The binder covers a largely helical surface of an OmpR/PhoB-type domain-containing protein from Providencia. Aromatic and aliphatic side chains run along this surface, interspersed with charged ones, and the site extends onto neighbouring strands and a loop. The binder, a 91-residue minibinder, meets it with two helices.

Target sequence: MNNTDQTEQETLIILSEYVIYNPLKRTLSRGKKTVNLSENESCLLKLLLKQTSSKREVMYDIWEKRGTIVTESSYYKLVRKLRQSFKKIDLDENLIMTLPRVGVLYTGTKSEASYTSICKEKKNIYSFFYLIFNKLFNHVISKNKNENHR

Starting binder sequence: MSPAQKRMIQYLKERIEAGQEFKGILEDMIAMYKRKENMFAALEARSGGGIRERARAEKLQAIFTVLALIDAKAHTEAMIAFNQRELAKLQ

All structures and binding outcomes here are computed predictions, with nothing measured. Each candidate is built from and compared with the working design, the best one so far.

## Candidate 1: L26Q

The L26Q variant is predicted to bind more strongly than the starting design. In helix 1, L26 has no persistent partner, whereas glutamine rests against target F129. Binder E21 and M29 also gain contacts with target L136 and F128, respectively, so the benefit may reflect a closer fit along this stretch. L26Q is carried forward.

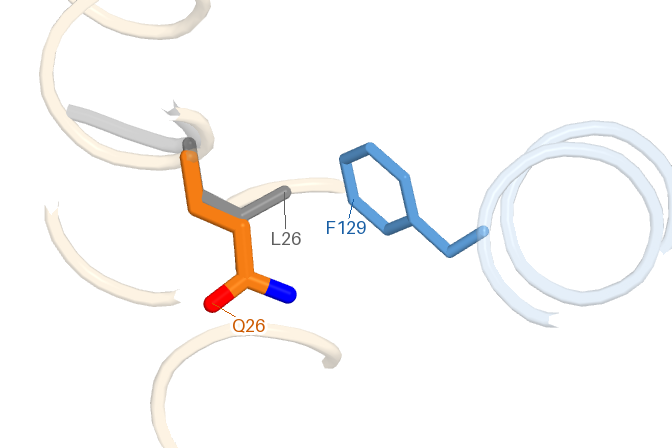
L26Q beside target F129, with the old side chain gray, the new one orange and the target residue blue. Each close-up shows one of several predicted models, with close polar atoms joined by dashes; the text follows the consensus of the predictions, so the two can differ.

## Candidate 2: E17L and L67F

Checked in silico, E17L with L67F looks like a step down. Leucine at 17 still touches target V140 but forfeits the salt bridge to K143. In helix 2, phenylalanine at 67 keeps target I20 and I118 while losing I14 and Y18. Either the missing charge or the bulkier ring could be responsible, and neither replacement is kept.

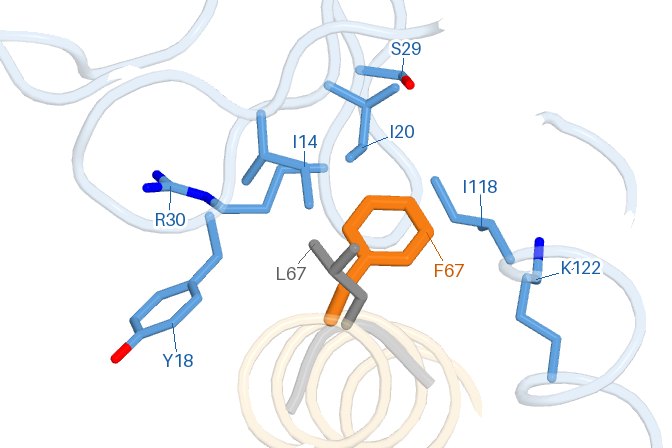
L67F among target I14, Y18, I20 and I118.

## Candidate 3: T65R

In the presence of T65R, modelled binding appears diminished. The helix 2 threonine lies against target E121 and hydrogen-bonds to it. Arginine forms a salt bridge instead, but other contacts disappear, including that of binder A68 with E121. The long side chain may disturb the local fit despite its complementary charge, and T65 stays.

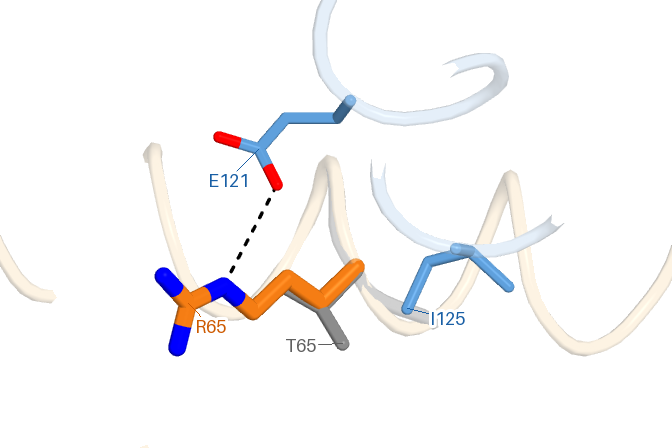
T65R with target E121 and I125.

## Candidate 4: Q26N and A68S

Following Q26N and A68S, predicted binding is reduced. The shorter amide at 26 still reaches target F129, although binder E21 loses target L136. Serine at 68, in helix 2, retains target E121, K122 and I125 and adds a hydrogen bond to the K122 backbone. Burying a hydroxyl may cost more than that bond returns, but the two effects cannot be separated. Both replacements are dropped.

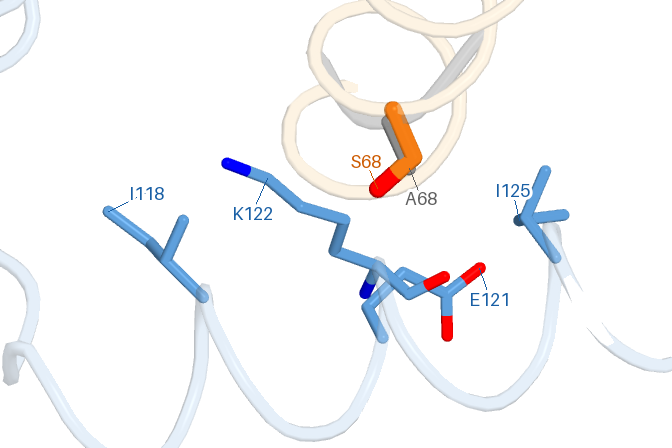
A68S near target E121, K122 and I125.

## Candidate 5: E14I

The E14I variant is expected to bind on par with the working design. This helix 1 glutamate contacts target V140, I141 and N144. Isoleucine exchanges I141 for F137 and loses the hydrogen bond to N144, while binder Y11 and R15 lose some aromatic contact. Gains and losses plausibly cancel, and E14I is not adopted.

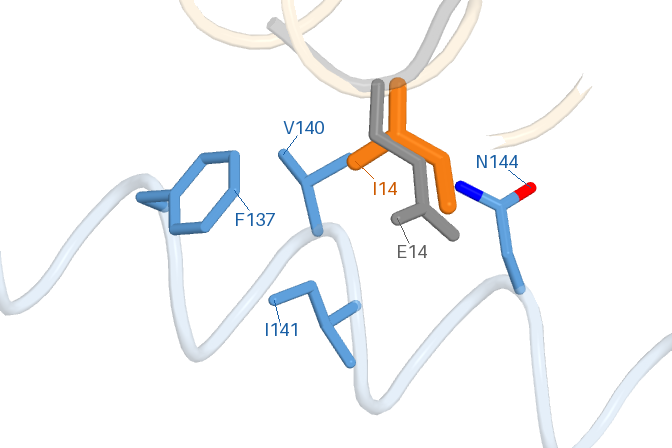
E14I facing target F137, V140, I141 and N144.

## Candidate 6: E14D and L67V

Assessed by computation, E14D with L67V looks like an improvement. Aspartate preserves the hydrogen bond to target N144 and the contacts with V140 and I141, and now meets F137. Valine keeps leucine's target partners, I14, Y18, I20 and I118. Nearby, binder E17 gains a hydrogen bond to target N144, and binder I63 reaches target Y18. Shorter side chains may let the helices settle better, though neither replacement can be credited alone. Both enter the working design.

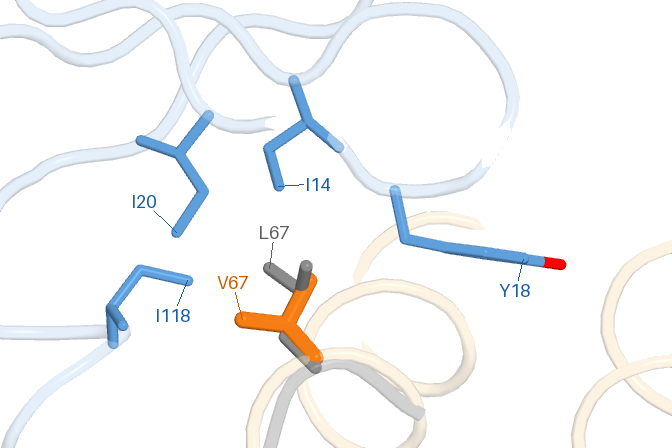
L67V among target I14, Y18, I20 and I118.

## Candidate 7: F22M and F64D

With F22M and F64D present, predicted binding appears unaffected. Methionine in helix 1 retains target F129, F133 and L136 but not I132. In helix 2, F64 spans target I14, A113, S117, I118 and E121, whereas aspartate only touches I118 and hydrogen-bonds to S117. New contacts from binder A18 and I25 may offset the losses. The working design is unchanged.

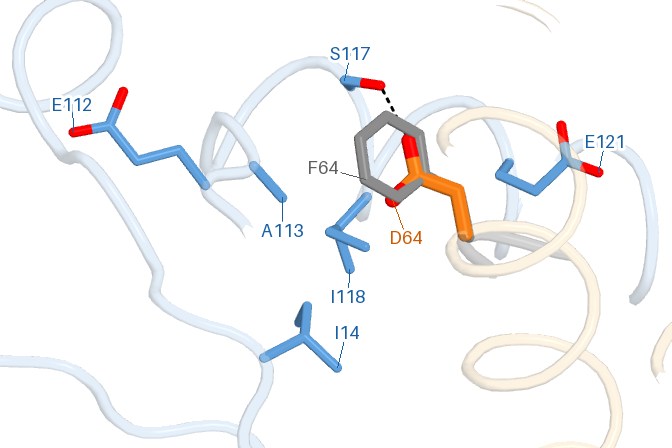
F64D near target A113, S117 and I118.

## Candidate 8: Y11M and F64R

After Y11M and F64R, computed binding is essentially unaltered. In helix 1, tyrosine leans on target F137, but methionine finds no lasting contact. Arginine at 64 holds target A113, S117 and I118 while releasing I14 and E121. Neither binder ring seems essential, and the pair is not retained.

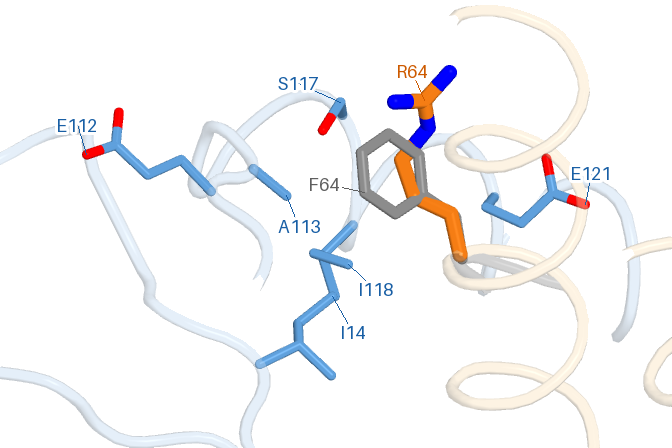
F64R near target A113, S117, I118 and E121.

## Candidate 9: F64H

The F64H variant is predicted to bind about as well as the working design. The smaller, more polar ring touches only target A113 and I118, which suggests that phenylalanine's broader footprint adds little. F64 remains.

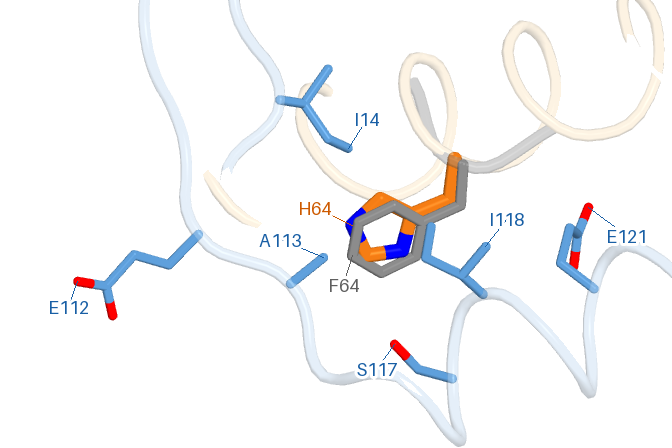
F64H beside target A113 and I118.

## Candidate 10: R15F

Examined in silico, R15F looks neutral. Both side chains lie against target F133 and F137 from helix 1. Arginine's long stem and flat end may already supply what a ring would offer, and R15 stays.

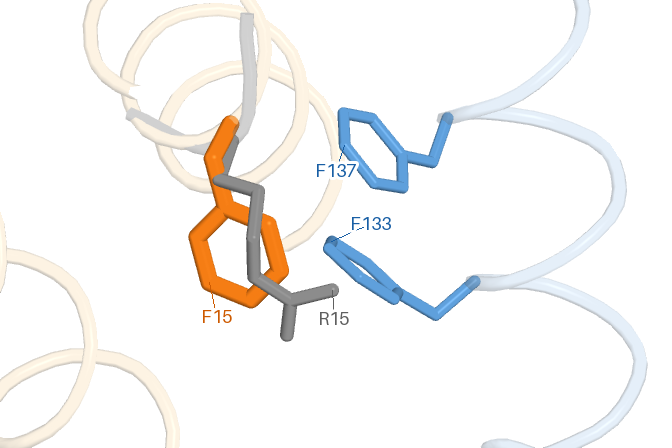
R15F with target F133 and F137.

## Candidate 11: D71I and A74D

In the presence of D71I and A74D, modelled binding appears weaker. Isoleucine at 71 keeps target K122 and adds G31, but loses the hydrogen bond to Y126. Further along helix 2, aspartate at 74 trades target G31 for K32, bonding to its backbone. Removing a carboxylate beside target K122 is a plausible cost, although A74D may contribute. Neither is kept.

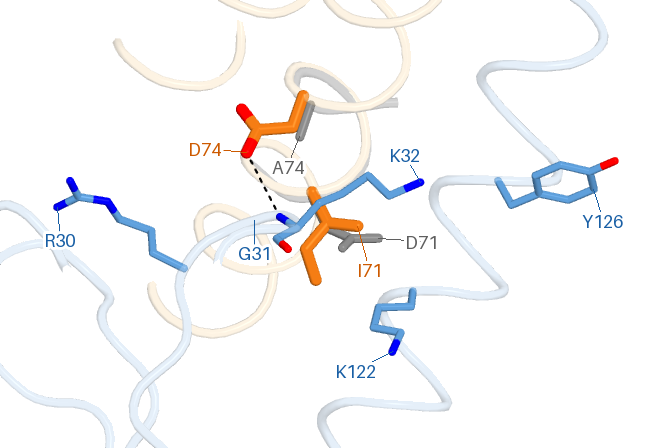
D71I and A74D with target G31, K32, K122 and Y126.

## Candidate 12: D14N

Following D14N, predicted binding is much the same. Asparagine keeps target V140 and the hydrogen bond to N144, but no longer touches F137 or I141. A negative charge therefore seems unnecessary here, though the working design retains D14.

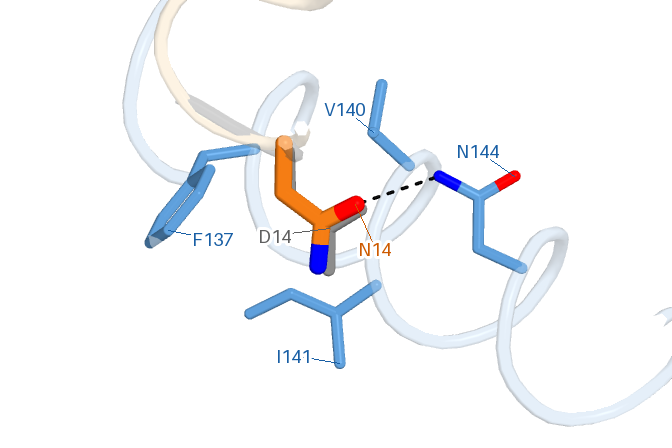
D14N facing target F137, V140, I141 and N144.

## Candidate 13: F22L

The F22L variant is expected to bind more strongly than the working design. Leucine meets the same hydrophobic target residues as phenylalanine, namely F129, I132, F133 and L136, and binder A18 now reaches L136 too. A smaller, branched side chain may fill this patch with less crowding. F22L is carried forward.

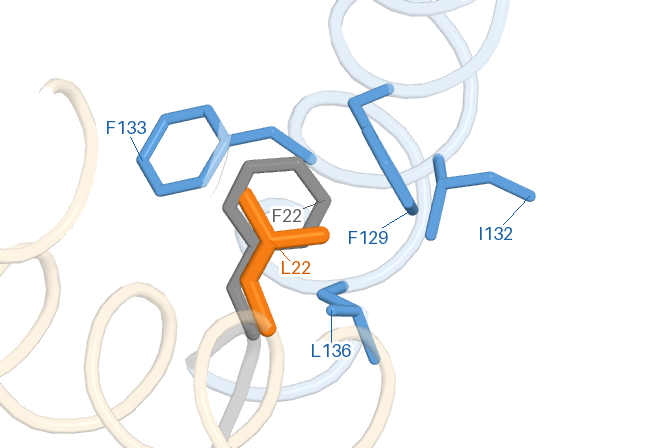
F22L among target F129, I132, F133 and L136.

## Candidate 14: L22V

Checked computationally, L22V seems to make little difference. Valine reaches target F129 and F133 but falls short of I132 and L136. Binder I25 gains target F129, perhaps compensating, although binder E21 and A72 also lose contacts. L22 stays.

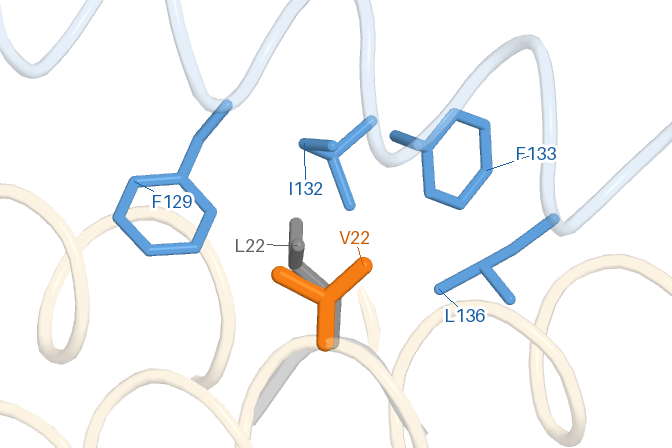
L22V with target F129, I132, F133 and L136.

## Candidate 15: F64N

With F64N in place, computed binding appears unchanged. Phenylalanine now contacts target I14, A113 and I118, of which asparagine keeps only I118. This again points to a permissive position, and the replacement is not adopted.

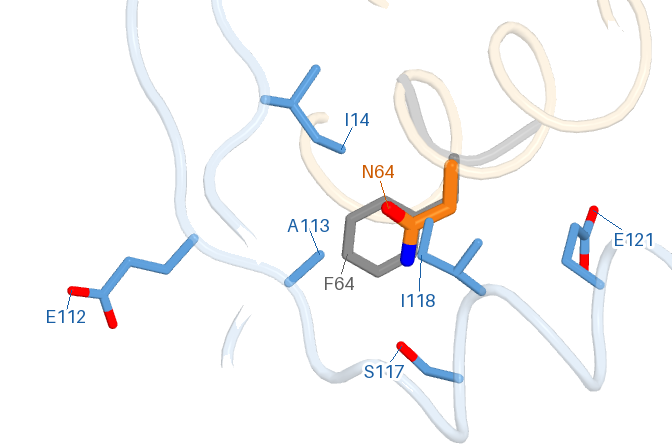
F64N near target I14, A113 and I118.

## Candidate 16: D14S

After D14S, modelled binding holds about level. Serine keeps target F137, I141 and the hydrogen bond to N144 but loses V140, and binder E17 gives up its own bond to N144. A small polar group apparently suffices, and D14 remains.

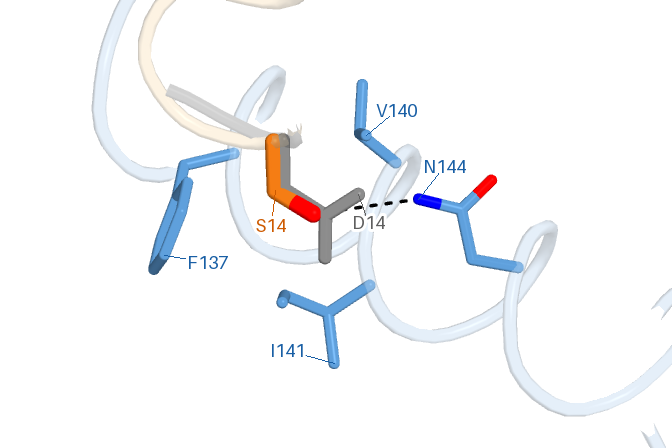
D14S facing target F137, V140, I141 and N144.

## Candidate 17: A68V

The A68V variant is predicted to match the working design. Valine touches target E121, K122 and I125, as alanine does. Binder D71 loses its packing against K122, while it and binder H75 gain contacts with target Y126. The site seems to accept a slightly larger nonpolar group without benefit, so A68 stays.

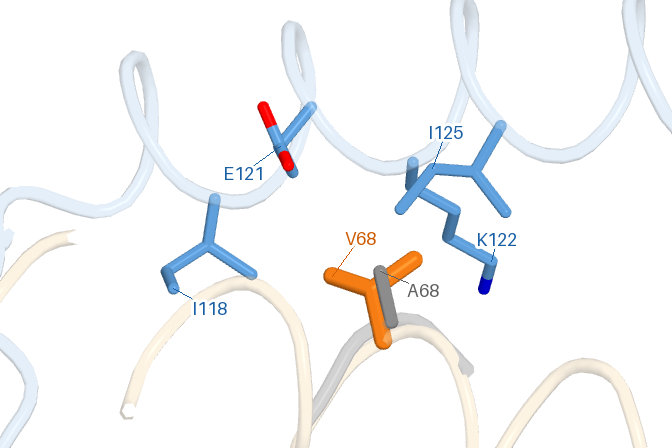
A68V near target E121, K122 and I125.

## The resulting interface

The best design is candidate 13, which carries E14D, F22L, L26Q and L67V and is predicted to bind far better than the start, with a confidently modelled interface.

Final binder sequence: MSPAQKRMIQYLKDRIEAGQELKGIQEDMIAMYKRKENMFAALEARSGGGIRERARAEKLQAIFTVVALIDAKAHTEAMIAFNQRELAKLQ

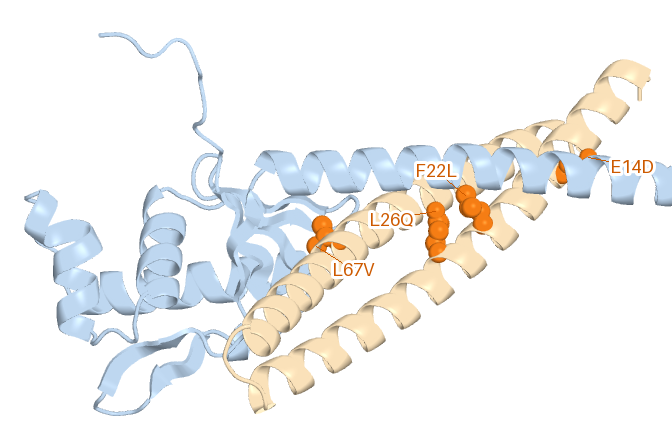
The final complex, with the target pale blue, the binder pale orange and the side chains that differ from the start as orange spheres.

Along helix 1, the predictions favor covering the target's hydrophobic stretch from F128 to I141. Binder position 22 does best with a compact aliphatic residue, leucine or valine, and position 26 prefers glutamine to leucine beside target F129. Position 14 accepts aspartate, asparagine or serine, each hydrogen-bonding to target N144.

Along helix 2, they favor modest side chains: threonine at 65 against target E121, valine at 67 on the target's strands (tested only alongside E14D), and alanine or valine at 68. Position 64 tolerates varied chemistry, and the replacements tried at 11 and 15 matter little. Arginine at 65 is best avoided. On the less certain evidence of paired replacements, so are asparagine at 26, phenylalanine at 67, serine at 68 and aspartate at 74, while binder E17 and D71 are best left acidic opposite target K143 and K122.